Scientist: What is the target?

Colleague: A DUF86 domain-containing protein from Candidatus Nomurabacteria, or possibly one domain of it. The site is a mostly helical patch with both polar and hydrophobic side chains.

Scientist: This is the target sequence: MDILKTKIKLISENLPELKNTLPNSFEEFQRNSIFRSASERYFQLIVDSIIDCNQILIEQNNLEVGETYLKTFTNLIGKSIFPDDLLKKLANCVSTRNAIVHRYENIQLKREFEDIHLFLPLIEEYLKIISGKYL

And this is the starting design, a 65-residue minibinder: MKISKKTAILVLKIGLFEAGYRDEDVYDFVSEKYKKAEKEGKEPETEEDLLKLFEEVLKEYKKLQ

Computed backbone of the complex, before any changes:
Amino acid sequence: MDILKTKIKLISENLPELKNTLPNSFEEFQRNSIFRSASERYFQLIVDSIIDCNQILIEQNNLEVGETYLKTFTNLIGKSIFPDDLLKKLANCVSTRNAIVHRYENIQLKREFEDIHLFLPLIEEYLKIISGKYL
Amino acid sequence: MKISKKTAILVLKIGLFEAGYRDEDVYDFVSEKYKKAEKEGKEPETEEDLLKLFEEVLKEYKKLQ
Repeated sequence: MDILKTKIKLISENLPELKNTLPNSFEEFQRNSIFRSASERYFQLIVDSIIDCNQILIEQNNLEVGETYLKTFTNLIGKSIFPDDLLKKLANCVSTRNAIVHRYENIQLKREFEDIHLFLPLIEEYLKIISGKYL
Repeated sequence: MKISKKTAILVLKIGLFEAGYRDEDVYDFVSEKYKKAEKEGKEPETEEDLLKLFEEVLKEYKKLQ
């Protein structure tokens, strides 16, 4: 599907940019607002692309369409497209993405930093699986 | 790791945004300044190079306001 392949390629293109802009230390993440904002933008683009991929896969497989971004992950559980544990862990990125997009006053930068770093290998695994199946 | 054109332009735009410049022409201004550096073989390779370019871009943009 051209639309699905387009979304997969967006993840593939943006993941290196996230890794290149995301500081390796919390001190630098806190201090360097410009690179923090760049990494936040790439993280948002990646999560939104993953949500779009999940929605496309739900529709292509005639699965239950959920009303929330979280349900785009959970409604794929048990369908043998992705490991269930990957989907469960990666679903947590929605909370971090929402905190970034909505710019909650008093956002917890340390939690954000730690969460983005935690999600990196999960995003890599997701990309490897979906690329292998649909590209 | 070499900074991509996409990231350099994003960083320059974010920098002007944080300095209070949110005008419609910011993206075009930043893109033009990056293209000039690229044509002169002076594209930034490191974070330090990019921050130096940002300081020059910010100074030039302020003069036009």

How does it sit on the target?

Colleague: It has no reliably predicted position. All the structures and binding effects we discuss come from computation, not measurement.

Scientist: The first trial changes the binder's methionine 1 to asparagine and leucine 50 to valine. What happens?

Colleague: The modelled interaction gets stronger. Neither new residue touches the target consistently, so contacts don't explain the gain. This design becomes the reference, the best so far, on which further mutations are made.

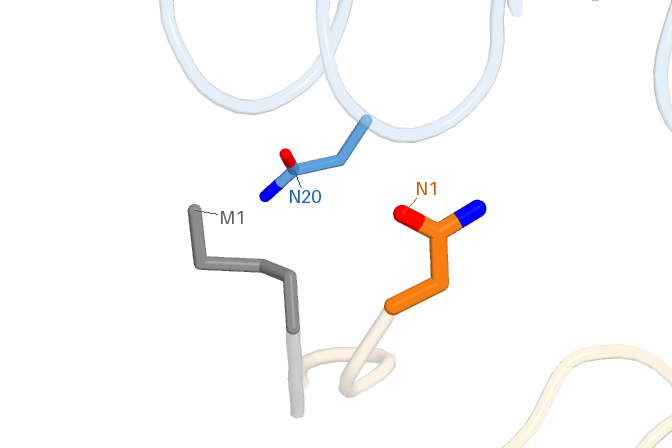
Methionine 1 to asparagine near target Asn20, with the old side chain gray, the new one orange and target residues blue. Throughout, dashed lines are the polar contacts of just the one model drawn; the text goes by what most predictions agree on, which may be fewer bonds.

Scientist: What about lysine 6 to glutamate with glutamate 18 to leucine?

Colleague: The modelled interaction gets far weaker, and the binder's placement becomes uncertain. In the reference, Lys6 hydrogen-bonds to target Asn14 and rests against Tyr42, while Glu18 hydrogen-bonds to target Ser33 and packs against it and Ile34. One mutation reverses a charge and the other removes a polar group, so either could be responsible. Both are dropped.

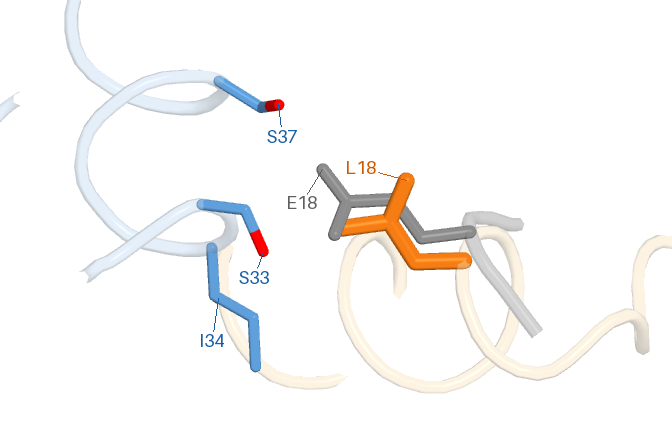
Glutamate 18 to leucine, with target Ser33, Ile34 and Ser37.

Scientist: And glutamate 47 to glutamine, in the third helix?

Colleague: That makes the modelled interaction far stronger. Glu47 hydrogen-bonds to target Asn32 but lies close to the target's Glu28, another negative charge. Glutamine has a similar shape without the charge, which probably relieves repulsion. It keeps the packing against target Phe35 and bonds to the backbone of Asn20 instead of to Asn32. Elsewhere, the backbone of binder Lys2 gains a bond to Asn20, and binder Leu10 loses contact with target Arg41. Gln47 is carried forward.

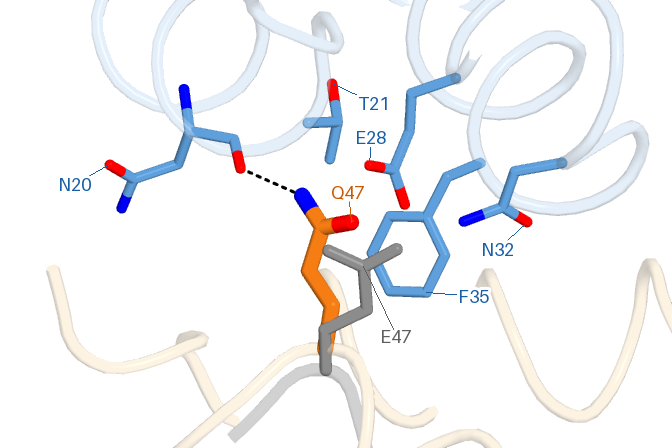
Glutamate 47 to glutamine, with target Asn20, Thr21, Glu28, Asn32 and Phe35.

Scientist: What does lysine 36 to glutamate do?

Colleague: The modelled interaction is essentially unchanged. Neither side chain at this second-helix position has a lasting contact with the target. Lys36 stays.

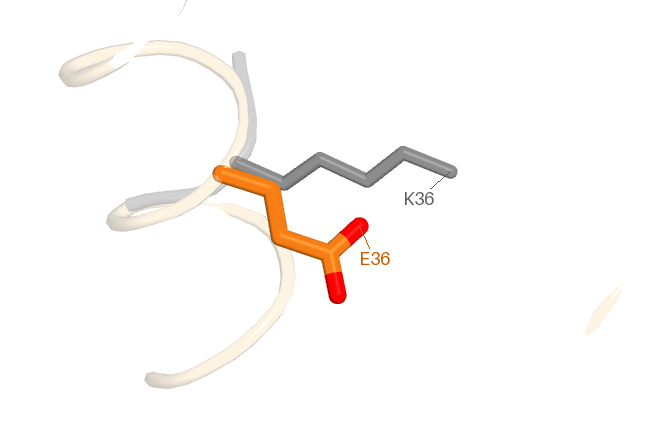
Lysine 36 to glutamate, with no target residue near enough to draw.

Scientist: How about valine 11 to alanine, in the first helix?

Colleague: The modelled interaction strengthens. Val11 packs against target Ile34 and Phe35, and alanine keeps only Phe35. But binder Val50 now reaches Phe35 too, and Gln47 adds hydrogen bonds to target Asn32 and the backbone of Thr21. The smaller side chain may let the third helix settle closer. Ala11 joins the reference.

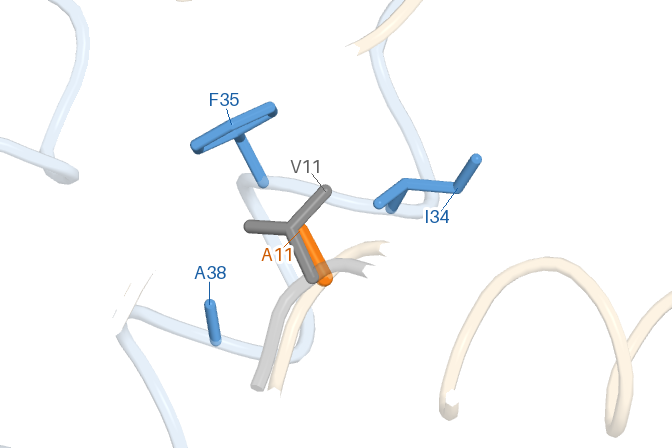
Valine 11 to alanine, with target Ile34, Phe35 and Ala38.

Scientist: Take isoleucine 3 to tyrosine, lysine 6 to histidine and leucine 51 to threonine together.

Colleague: The modelled interaction is much weaker, with no dependable docking position. In the reference, Ile3 only grazes target Asn20 and Phe35, Lys6 engages Asn14 and Tyr42, and Leu51 covers Ile34 and Phe35. Histidine has less reach than lysine, and small, polar threonine may cover a hydrophobic patch poorly, but the effects can't be separated. None is kept.

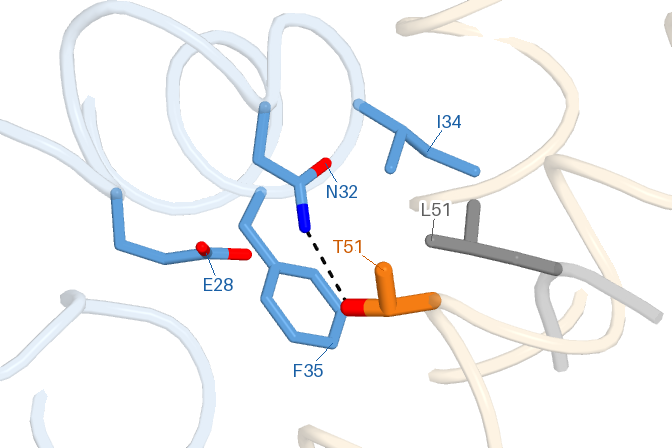
Leucine 51 to threonine, with target Glu28, Asn32, Ile34 and Phe35.

Scientist: And lysine 2 to asparagine?

Colleague: The modelled interaction holds about steady. Lys2, in the opening loop, now only brushes target Asn20. Asn2 hydrogen-bonds to it through the backbone, which needs no particular side chain. The reference stands.

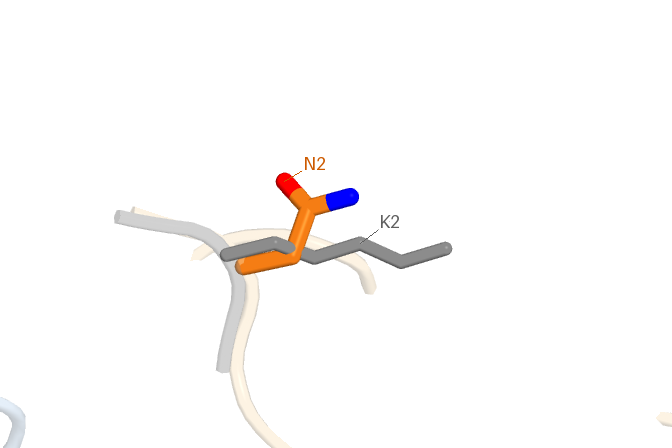
Lysine 2 to asparagine, with no target residue in drawing range.

Scientist: What of lysine 36 to glutamate again, now with Ala11 present?

Colleague: There is still no real change in the modelled interaction. Neither residue engages the target, and lysine remains.

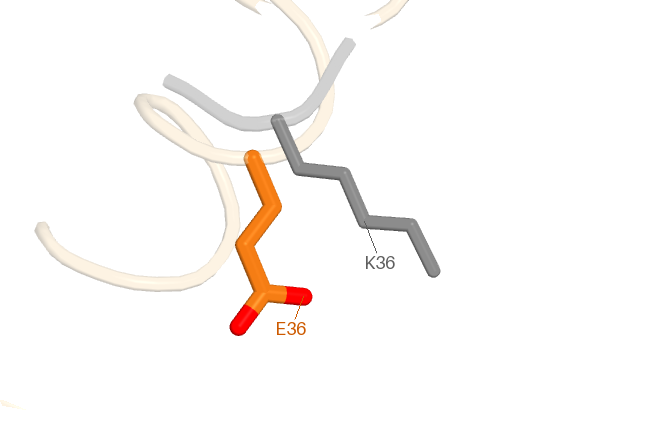
Lysine 36 to glutamate, shown without nearby target residues.

Scientist: And the opposite charge swap, glutamate 32 to lysine?

Colleague: It leaves the modelled interaction much as it is. This second-helix position also has no stable target contact before or after, so its charge seems unimportant. Glu32 stays.

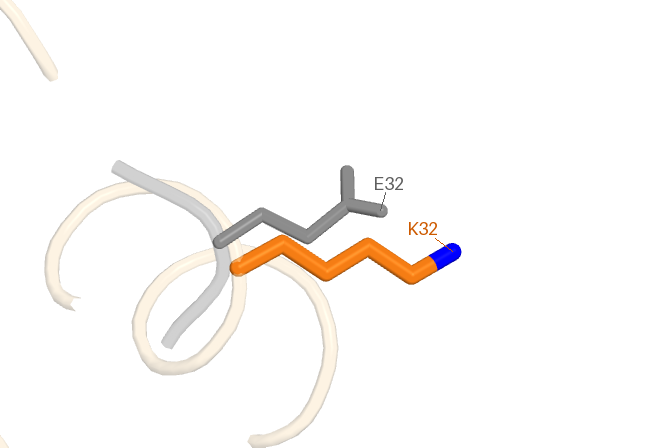
Glutamate 32 to lysine, with no target residue close enough to show.

Scientist: What comes of pairing lysine 2 to asparagine with valine 30 to alanine?

Colleague: The modelled interaction is about the same. Asn2 only skims target Asn20 this time, as lysine does, and position 30 has no consistent contact either way. Neither mutation is adopted.

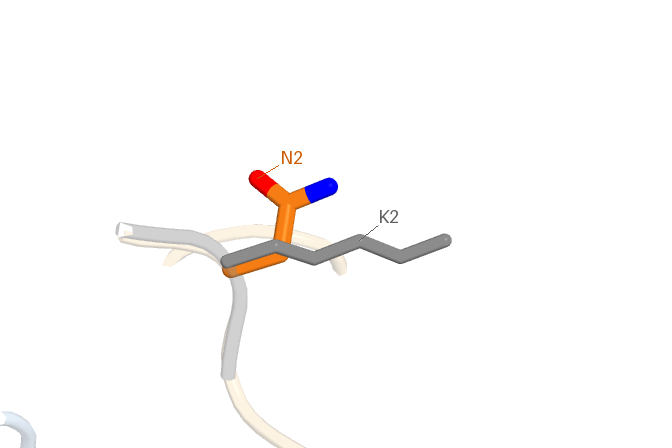
Lysine 2 to asparagine, with no target residue drawn.

Scientist: How does glycine 15 to isoleucine fare?

Colleague: The modelled interaction weakens sharply, and the binder can no longer be placed with confidence. Gly15, in the first helix, lightly touches target Ile34. Glycine has no side chain, so a branched one may crowd the space where the proteins meet. Glycine stays.

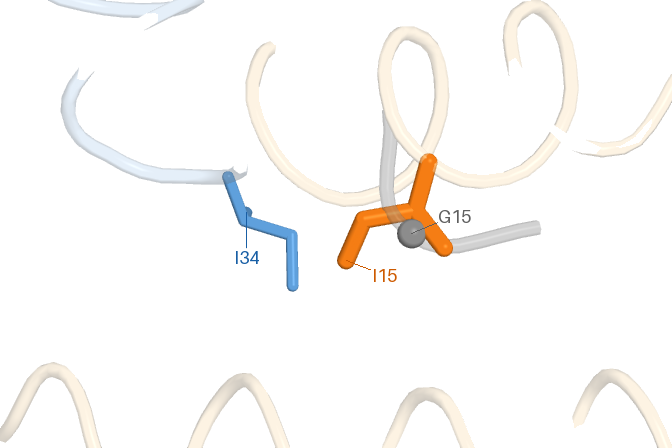
Glycine 15 to isoleucine, with target Ile34.

Scientist: And leucine 10 to serine with valine 50 to methionine?

Colleague: A much weaker modelled interaction results, with no reliable arrangement. In this reference, Leu10 lies against target Ala38, Arg41 and Tyr42, and Val50 against Phe35. Serine probably leaves that surface uncovered, and methionine may be too long, but neither is tested alone. Both are discarded.

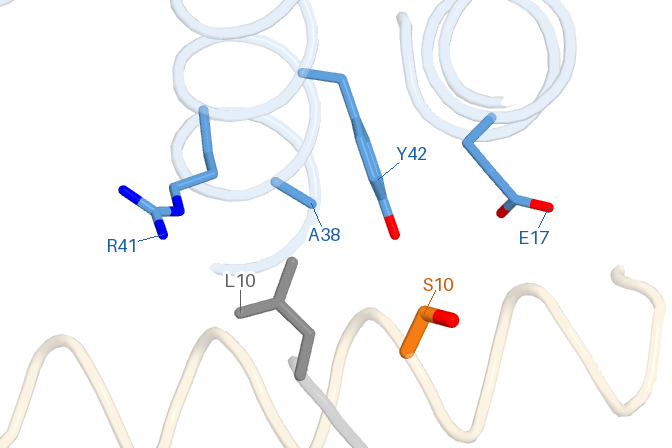
Leucine 10 to serine, with target Glu17, Ala38, Arg41 and Tyr42.

Scientist: What about asparagine 1 to glutamine?

Colleague: The modelled interaction hardly moves. Asn1 by now hydrogen-bonds to target Asn20, whereas the longer glutamine makes only glancing contact, so that bond appears dispensable. Asn1 remains.

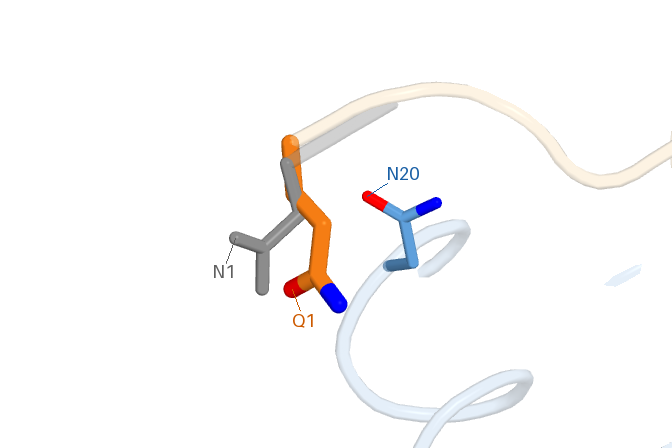
Asparagine 1 to glutamine, with target Asn20.

Scientist: Consider phenylalanine 17 to asparagine, glutamate 18 to glutamine and lysine 39 to glycine.

Colleague: Together they strengthen the modelled interaction. Positions 17 and 39 have no persistent target contact before or after. Glu18 bonds to and packs against target Ser33. Gln18 keeps both contacts, adds hydrogen bonds to Ser37 and the Ser33 backbone, and packs against Ile34. An amide can donate hydrogen bonds as well as accept them, which plausibly suits these serines, though the trial doesn't isolate its contribution. All three are carried forward.

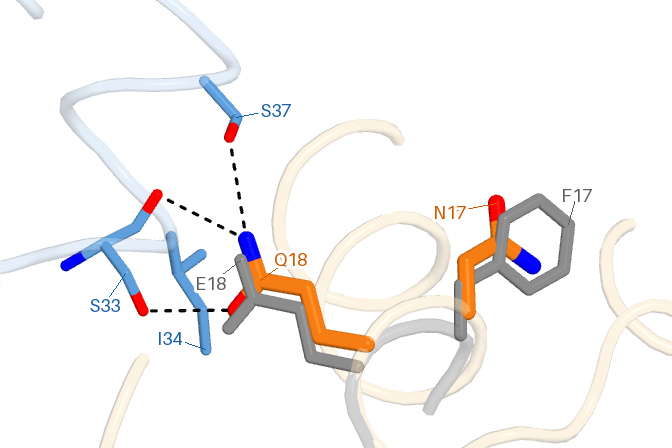
Glutamate 18 to glutamine and phenylalanine 17 to asparagine, with target Ser33, Ile34 and Ser37.

Scientist: And glycine 15 to phenylalanine?

Colleague: The modelled interaction gets far weaker. The ring does pack against target Ile34, and binder Thr7 gains contact with Thr21 and Phe35. However, binder Lys6 leaves target Tyr42, and Gln18 loses its packing against Ser33 and its bond to that residue's backbone. Bulk here seems to shift the helix, consistent with the isoleucine result. Gly15 stays.

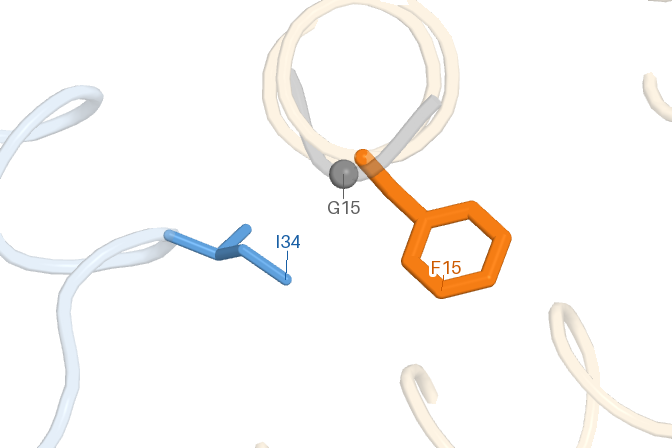
Glycine 15 to phenylalanine, with target Ile34.

Scientist: What does phenylalanine 54 to methionine do?

Colleague: It weakens the modelled interaction. Phe54, in the third helix, rests on target Ile34. Methionine doesn't hold that contact, and binder Gln18 loses Ile34 too. The broad, rigid ring probably fills this spot better than a flexible chain. Phe54 is retained.

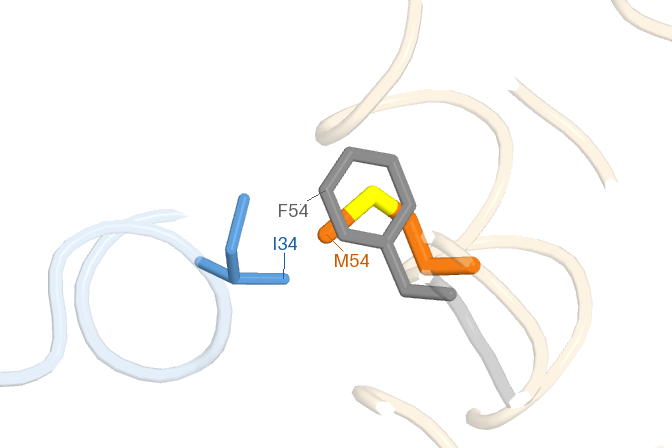
Phenylalanine 54 to methionine, with target Ile34.

Scientist: Which design is best overall?

Colleague: The one with Asn1, Ala11, Asn17, Gln18, Gly39, Gln47 and Val50. Its modelled interaction is far stronger than the starting design's, and its interface is confidently predicted.

Its sequence is: NKISKKTAILALKIGLNQAGYRDEDVYDFVSEKYKKAEGEGKEPETQEDVLKLFEEVLKEYKKLQ

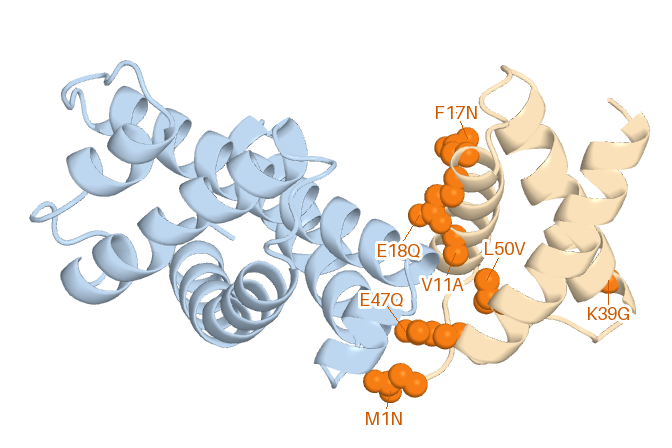
The final complex, with the target pale blue, the binder pale orange and side chains that differ from the start as orange spheres.

Scientist: So what does this target want from a binder?

Colleague: The predictions favor hydrophobic cover from the first and third helices. The binder's Ala11, Val50 and Leu51 meet target Phe35, its Ile14, Leu51 and Phe54 meet Ile34, and its Leu10 meets Ala38 and Tyr42. Size matters, with alanine preferred to valine at 11, glycine to bulky residues at 15, and phenylalanine to methionine at 54.

Around that patch they favor hydrogen bonding. Binder Gln47 reaches target Asn32 and the backbone of Asn20 and Thr21, and binder Gln18 reaches Ser33 and Ser37. The binder's Ser4 and Thr7 bond to target Glu17, Thr7 also to Tyr42, and Lys6 to Asn14. Positions 4, 7 and 14 are never varied, and 6, 10, 18, 50 and 51 change only in combinations, so their requirements are less certain.

The tested changes at binder positions 2, 30, 32 and 36 make little predicted difference. The clearest things to avoid are bulk at position 15 and a negative charge at 47, beside the target's Glu28.